The starting design was an antibody Fv modelled against a bacterial PqqA binding protein. Its heavy chain lay mainly across the target's helices, and its light chain against the neighbouring strands and loops. Nothing was measured experimentally: both the structures and the outcomes were computed.

Target sequence: MAERLTMEDVPALARHFRLQWEEAQQAWVLLYPEGMVRLSPSAAEIMRRVNGATSVGGIMEELERAFPGADLRPDVMAFLEVAYERGWIRKKGG

Starting design: VH: EVQLVQSGAEVKKPGASVKVSCKASGYLFLFLETHWVRQAPGQGLEWIGGISPLDGFKKYRRKFQGRVTMTADTSTSTVYMELSSLRSEDTAVYYCTREDTPDDDADLFYWGQGTLVTVSS VL: DVQVTQSPSSLSASVGDRVTITCRSSQSISDRFGKNYLSWYLHKPGKAPQLLIYGASNRASGVPDRFSGSGSGTDFTLTISSLQPEDFATYYCLQDFYYPLTFGQGTKVEIK

This is the structural model for those sequences.
């Protein structure tokens, strides 16, 4: 369970998780059967690109194009590791 | 460990602007929202607004809309709050504060030391 | 905007006393799964605020267990079971369900 993500891994939302806009809170949420996780706007930028088709490296490239000038990669990796540890995402095929 | 270090005290005249900095240490700077909260003398805590450093999403309390600008410099892990058209009632201690996790909770765990802004004629 | 009203505005108490502070929001600040977006802070002059309770009832790291929080929806309570000398301060609740984020007006706890 304490596996690290690699640039080649392809993340997807965990089973029964859905990304949804919550109008009352004006925020994106990860919905699952027993609850929800409210995302900050920046976290939502990452999670909206978690689609089971784009690798971690691909997500980083997309974010670098969208938000140029910052060294995103350490923080994006750290966020994806938290999401993986918390069970919000899984590795496709894993 | 996260630390928030703010710029020093400022004395300004009415009508001027002030820009307060908040330098963050530690990781996840891009994904943790930074909020600004002030306390005027004899008053309670007042939320001014917040910024998400990566995408630049901002929300301001309505009374400050048009006078406040929040920005982030991701290369230095620093957030700025600029307040313009200063009035005497803007005299306050200004705090930056930050969540300790990337889920957007009412969980303002990290606080800067505060910056006194004095507006006097 | 959601109004958040604390009660009382101030109180005097002795070391060892049980202290109860209430916070009432003008709208429910619970999500449909029962999570409450309410936190409590301690603030002393010359120091930054300190988080005590988040999610209405969870103690923040390093906070003594004499502090407890309860409530849901619109009505919330901070309890200090046995007041200590370092607890004389001003206490604030904060709602973070709706923008703008709104603090209660504060409750000053003074030594009797």
């Amino acid at each position: 369970m304490a596996e690290r993500l690699t640039m080649e891994d392809v993340p997807a939302l965990a089973r029964h998780f859905r990304l949804q806009w919550e109008e009352a809170q004006q925020a994106w949420v990860l919905l699952y059967p027993e609850g929800m996780v409210r995302l900050s706007p920046s976290a939502a930028e990452i999670m909206r690109r978690v689609n089971g088709a784009t690798s971690v490296g691909g997500i980083m490239e997309e974010l670098e194009r969208a938000f140029p000038g910052a060294d995103l990669r350490p923080d994006v990796m750290a966020f994806l590791e938290v999401a993986y540890e918390r069970g919000w995402i899984r590795k496709k095929g894993g | 460990e996260v630390q928030l270090v703010q710029s020093g005290a400022e004395v300004k005249k009415p009508g001027a602007s002030v820009k307060v900095s908040c330098k963050a240490s530690g990781y996840l700077f891009l994904f943790l929202e930074t909020h600004w909260v002030r306390q005027a003398p004899g008053q309670g805590l007042e939320w001014i607004g917040g910024i998400s450093p990566l995408d630049g999403f901002k929300k301001y309390r309505r009374k400050f809309q048009g006078r406040v600008t929040m920005t982030a410099d991701t290369s230095t892990s620093t957030v700025y709050m600029e307040l313009s058209s200063l009035r005497s009632e803007d005299t306050a201690v200004y705090y930056c504060t930050r969540e300790d996790t990337p889920d957007d909770d009412a969980d303002l765990f990290y606080w800067g030391q505060g910056t006194l802004v004095t507006v006097s004629s | 905007d959601v109004q958040v009203t604390q009660s009382p505005s101030s109180l005097s108490a002795s070391v060892g006393d049980r202290v109860t502070i209430t916070c009432r929001s003008s709208q429910s600040i619970s999500d449909r799964f029962g999570k409450n977006y309410l936190s409590w802070y301690l603030h002393k002059p010359g120091k930054a605020p300190q988080l005590l309770i988040y999610g209405a009832s969870n103690r923040a790291s390093g906070v003594p267990d004499r502090f407890s929080g309860s409530g849901s929806g619109t009505d919330f309570t901070l309890t200090i079971s046995s007041l200590q000398p370092e607890d004389f301060a001003t206490y604030y609740c904060l709602q973070d369900f709706y923008y703008p984020l709104t603090f209660g007006q504060g409750t000053k706890v003074e030594i009797k």

Residues are numbered sequentially along each chain, with binder positions marked heavy or light. Heavy CDR-H1 and CDR-H2 gathered around target P41, S42 and the helix bearing D75 and F79, while CDR-H3 reached target R86. The light loops covered target E22, Q25, M36 and R38. Each round modified the baseline, the best design up to that point.

## Round 1: light F33

Light F33→Y added a hydroxyl to a CDR-L1 ring resting against target L31, E34, G35 and M36. Taken on its own, the substitution was predicted to disfavor binding, and it was dropped. The tyrosine could not be placed reliably, so the structural cause remained unclear.

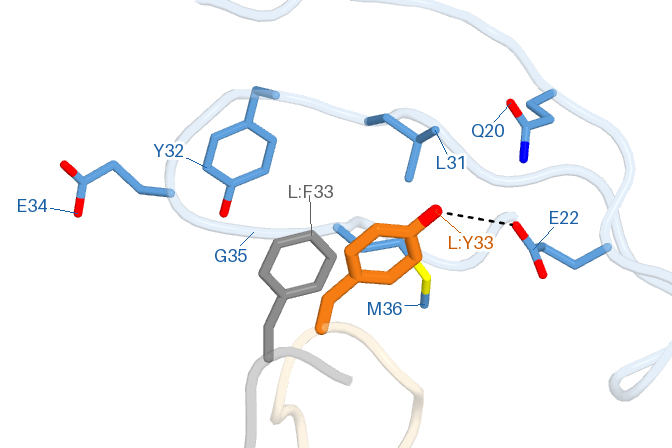
Light F33→Y near target L31, E34, G35 and M36, with the old side chain gray, the new one orange and target residues blue. Each close-up shows one of several predicted models, with close polar atoms joined by dashes; the text goes by what most predictions agree on, which may be fewer bonds.

## Round 2: heavy L28 and D107

Heavy L28→M in CDR-H1 was paired with heavy D107→L in CDR-H3. The leucine had touched target A78 and F79, whereas the aspartate had no consistent partner. When introduced into this binder, the pair improved predicted binding and became part of the baseline.

Methionine kept both contacts and gained a backbone hydrogen bond to target D75, while the new leucine grazed target R38. Heavy D55 lost its hydrogen bond to target S42 and its packing against E45. A better fit along the helix or removal of an unpartnered charge may have helped, but neither substitution was tested alone.

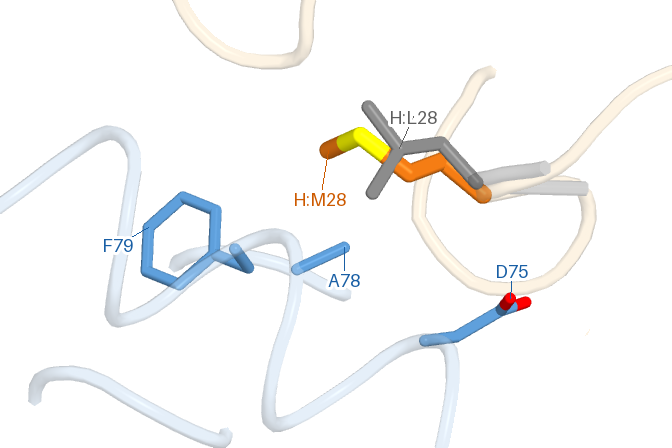
Heavy L28→M beside target D75, A78 and F79.

## Round 3: light D31

Light D31→P replaced a CDR-L1 aspartate lying against target M36. In this variant, predicted recognition of the target was far poorer, and the baseline stood. No dependable placement emerged for the proline. Because proline restricts the backbone and lacks an amide hydrogen, it may have distorted the loop.

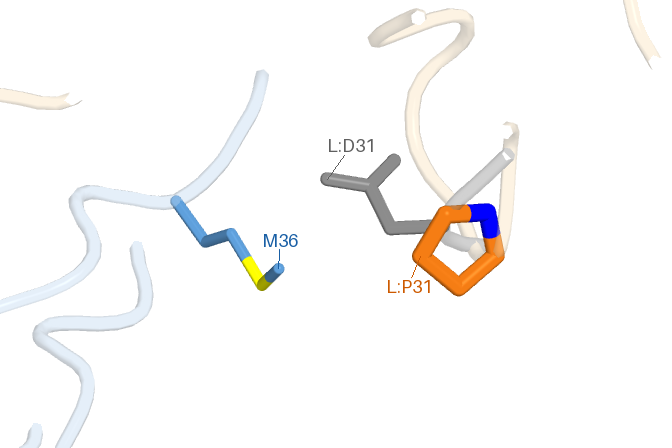
Light D31→P beside target M36.

## Round 4: light D31 and F97

Light D31→Y altered the same contact with target M36, while light F97→Y changed a CDR-L3 ring touching target A24 and Q25. Computed binding after these substitutions was worse than that of the baseline, and neither was kept.

Light Y97 preserved its contacts, and light Y31 touched target M36 and hydrogen-bonded to E22. However, light R32 lost its salt bridge to target E22, light F33 left target L31, and heavy M28 left target A78. The bulkier residue at light 31 may have rearranged its loop, although the pairing left the cause uncertain.

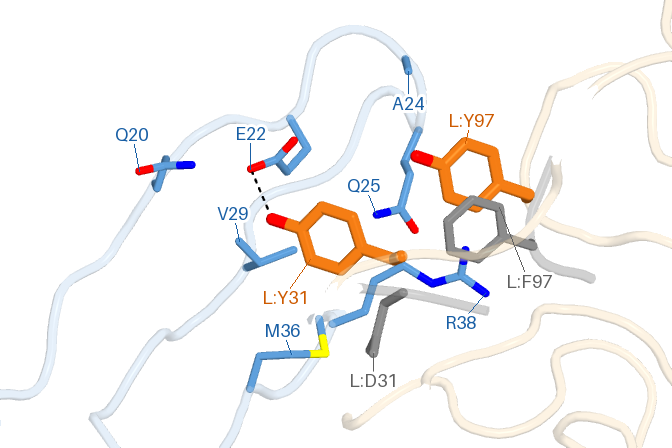
Light D31→Y and F97→Y among target E22, A24, Q25 and M36.

## Round 5: heavy D103 and light Y98

Heavy D103→K reversed a CDR-H3 charge that paired with target R86 beside W88, and light Y98→F removed a hydroxyl from a CDR-L3 residue touching target A24. Taken together, they appeared binding-neutral in the prediction and were not adopted. Lysine lay against target R86 despite their like charges, and phenylalanine only brushed target A24. The salt bridge therefore seemed dispensable in this setting.

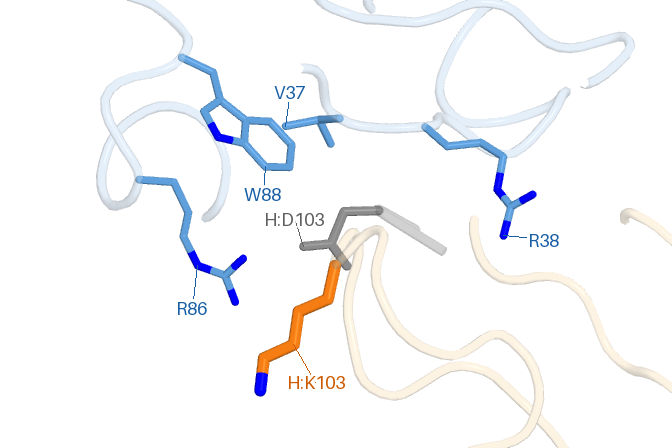
Heavy D103→K near target R86 and W88.

## Round 6: heavy E33

Heavy E33→M exchanged a CDR-H1 glutamate resting on target P41 for an uncharged side chain of similar length. When introduced, it greatly improved predicted binding and was carried forward.

Methionine also rested on target P41. Heavy D55 regained its hydrogen bond to target S42 and heavy K59 formed one to target Q26, while light Y37 lost one to target Q25. Burying a carboxylate against a nonpolar proline ring costs hydration without supplying a polar partner, and methionine plausibly removed that penalty.

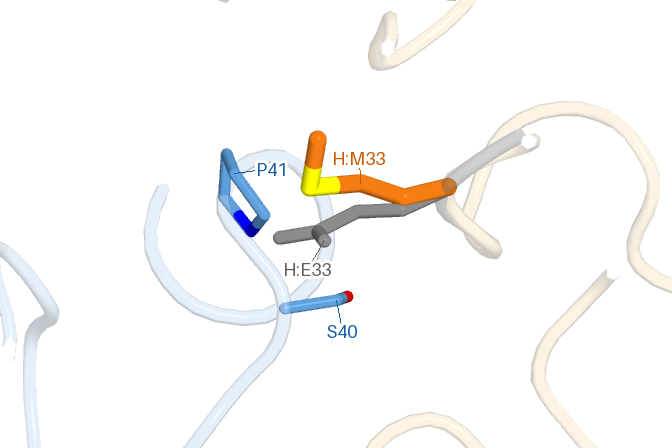
Heavy E33→M beside target S40 and P41.

## Round 7: heavy Y27

Heavy Y27→V shortened a CDR-H1 residue that leaned on target A78. In this variant, modelled recognition was intact but no better, leaving the baseline unchanged. Valine made only glancing contact with target D75 and A78, which suggested that the ring had contributed little.

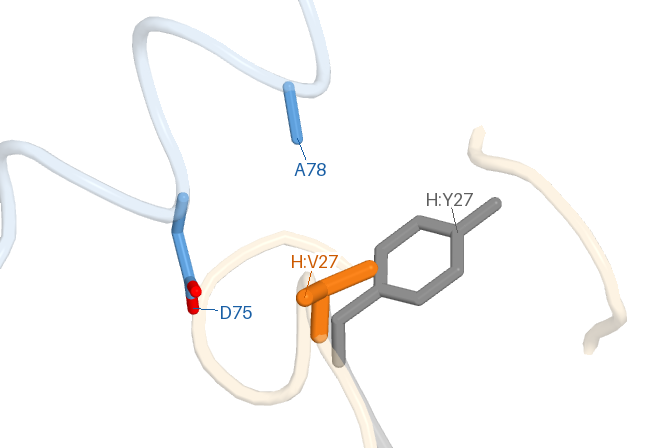
Heavy Y27→V near target D75 and A78.

## Round 8: heavy Y27 and light D96

Heavy Y27→N changed the neighbour of target A78 again, together with light D96→Y in CDR-L3. That aspartate had held target R38 through a salt bridge and a backbone hydrogen bond. Predicted binding after both substitutions was on par with that of the baseline, which was retained.

Asparagine scarcely reached target D75, and tyrosine kept only the backbone bond to target R38. New backbone hydrogen bonds formed elsewhere to target R38, S40 and S42. These perhaps offset the loss of the salt bridge and of the bonds from heavy S52 and D55 to target S42.

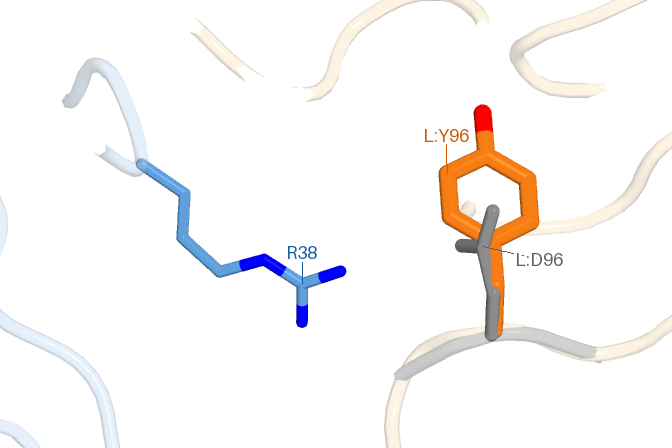
Light D96→Y beside target R38.

## Round 9: heavy P102 and light D31

Heavy P102→F was combined with light D31→K. The CDR-H3 proline had touched target F79 and shared a backbone hydrogen bond with S40, and the aspartate had touched target M36. Taken together, the substitutions were predicted to disfavor binding and were discarded.

Phenylalanine kept the backbone bond and contacted target A43, F79, V82 and W88. Lysine found no lasting partner, and light F33 lost target L31. Disturbance of CDR-L1 may have outweighed the added packing, though the two effects were not separated.

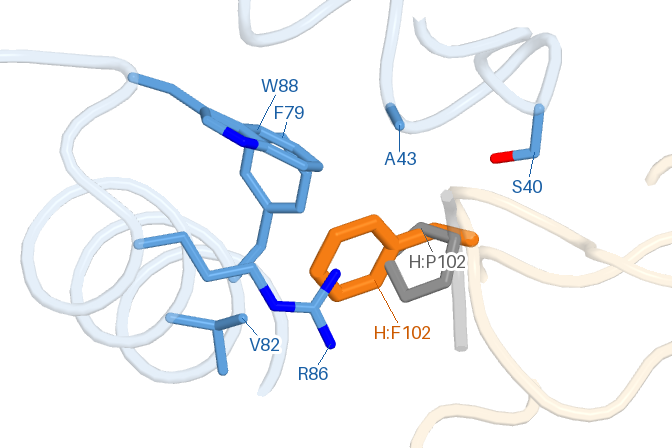
Heavy P102→F among target S40, A43, F79, V82 and W88.

## Round 10: light R32

Light R32→N replaced the CDR-L1 arginine that formed a salt bridge with target E22. When introduced into this binder, it had no appreciable effect on computed binding and was set aside. Asparagine made no persistent contact with the target, so the ion pair had probably offered little net gain over hydration of its two charges.

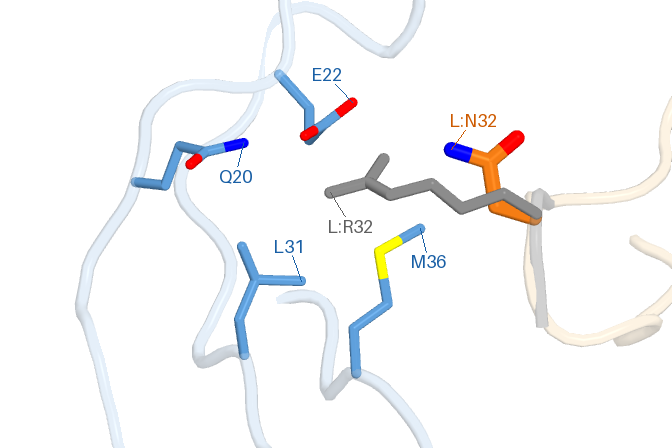
Light R32→N near target Q20, E22, L31 and M36.

## Round 11: heavy F31

Heavy F31→V reduced a CDR-H1 side chain lodged among target S42, I46, D75 and V76, at a position whose backbone bonded to target S40. In this variant, predicted recognition was far better, and it became the baseline.

Valine kept the backbone bond and settled against target A43, D75 and F79. Heavy M28 reached target V82, and heavy F29 and S52 gained hydrogen bonds to target D75 and S42, respectively. Some contacts disappeared, including the bonds from heavy K59 to target Q26 and from heavy P102 to target S40. The smaller side chain probably let CDR-H1 seat more comfortably against the helices.

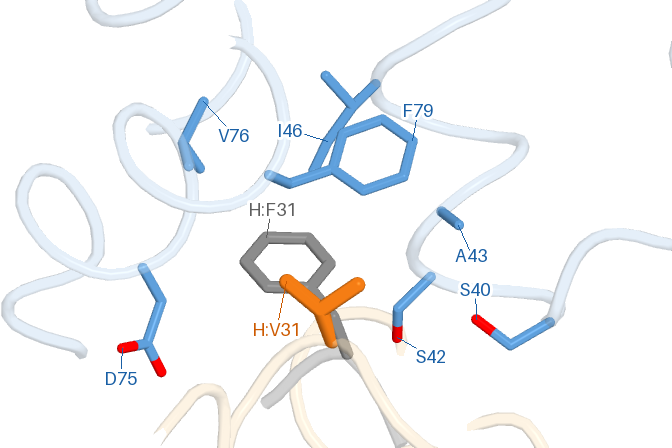
Heavy F31→V among target S40, A43, I46, D75 and F79.

## Round 12: light F97

Light F97→S put a small polar residue where the ring had lain against target Q25. Modelled binding afterwards matched that of the baseline, which stayed in place. Serine hydrogen-bonded to target Q25 and light Y98 came into contact with that glutamine, possibly compensating for the missing ring.

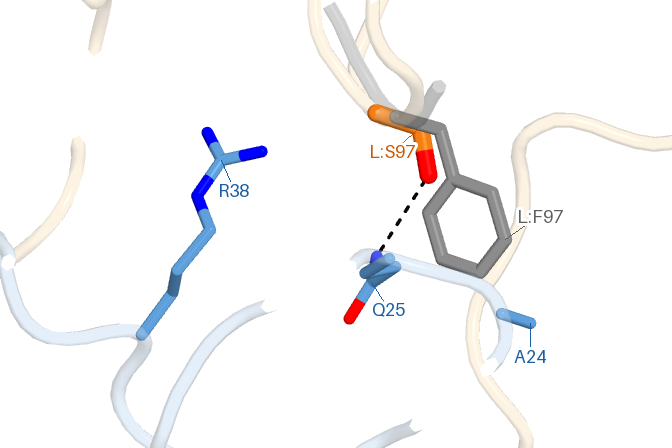
Light F97→S near target A24, Q25 and R38.

## Round 13: light F97

Light F97→Q placed a longer polar side chain at the same contact with target Q25. Taken on its own, it was predicted to be binding-neutral and was not retained. Both the new glutamine and light Y98 touched target Q25, suggesting that light 97 did not need to be aromatic.

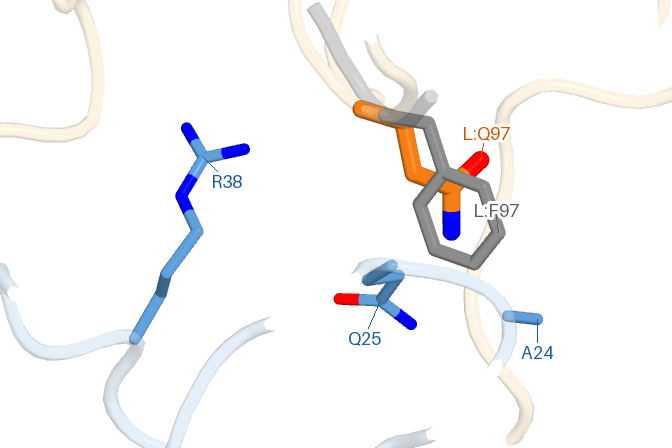
Light F97→Q near target A24, Q25 and R38.

## Round 14: light F33 and Y99

Light F33→K replaced the ring covering target L31, E34, G35 and M36, while light Y99→D changed a CDR-L3 residue that skimmed target Q25 and Q26. When introduced together, they left predicted binding essentially unchanged, and the baseline held.

Aspartate had no stable contact. Lysine lay along target L31 and G35 and hydrogen-bonded to the backbone of target Y32 and P33. Its flexible chain and terminal amine may have traded some packing for polar interactions.

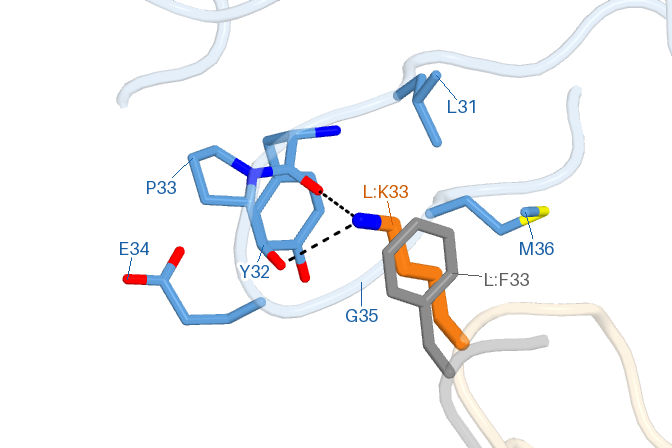
Light F33→K beside target L31, Y32, P33 and G35.

## Round 15: heavy F29 and light F97

Heavy F29→Y altered a CDR-H1 residue bonded through its backbone to target D75, and light F97→L altered the neighbour of target Q25. In this variant, computed recognition was intact but unimproved, so neither substitution was kept. Both interactions persisted, presumably because neither depended on a particular side chain.

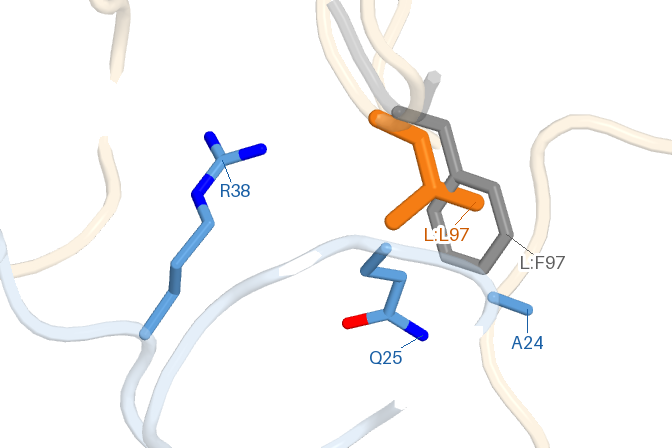
Light F97→L near target A24, Q25 and R38.

## The resulting design and the target's preferences

The best design was the baseline set in round 11, carrying heavy L28→M, F31→V, E33→M and D107→L with an unchanged light chain. It was predicted to bind far better than the start, and its interface was modelled with confidence.

Final design: VH: EVQLVQSGAEVKKPGASVKVSCKASGYMFLVLMTHWVRQAPGQGLEWIGGISPLDGFKKYRRKFQGRVTMTADTSTSTVYMELSSLRSEDTAVYYCTREDTPDDDALLFYWGQGTLVTVSS VL: DVQVTQSPSSLSASVGDRVTITCRSSQSISDRFGKNYLSWYLHKPGKAPQLLIYGASNRASGVPDRFSGSGSGTDFTLTISSLQPEDFATYYCLQDFYYPLTFGQGTKVEIK

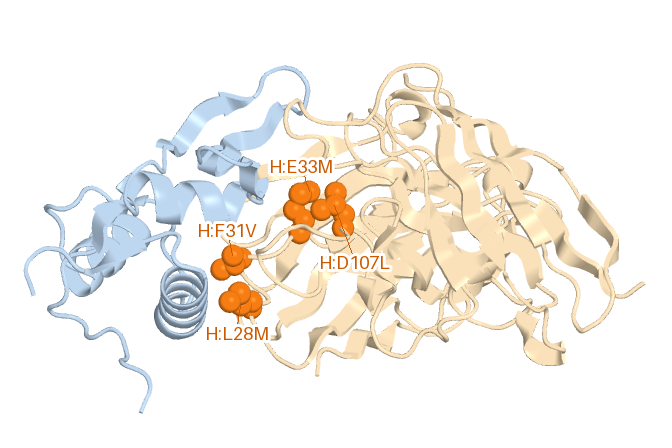
The final complex, with the target pale blue, the binder pale orange and side chains differing from the start as orange spheres.

The predictions most clearly favored suitably sized nonpolar residues in heavy CDR-H1: a compact valine at 31 against target A43 and F79, and methionine at 33 over target P41. Heavy M28 and L107 were favored as a pair. Around them, heavy L30, S52, L54 and D55 supplied hydrogen bonds to target S42, and the CDR-H1 backbone held target D75, although those four residues were never varied.

Heavy 27 and light 97 accepted varied side chains, and the salt bridges to target E22, R38 and R86 could each be lost without a clear predicted cost, the latter two in paired substitutions. Light CDR-L1 was more selective. Aspartate remained preferred at light 31, where every variant fared worse, though only proline was tested alone. Light 33 accommodated phenylalanine or, in a pair, lysine. The predictions thus favored preserving that loop's fit near target L31 and M36, and avoiding proline at light 31, tyrosine at light 33, a bulky ring at heavy 31 and a carboxylate at heavy 33.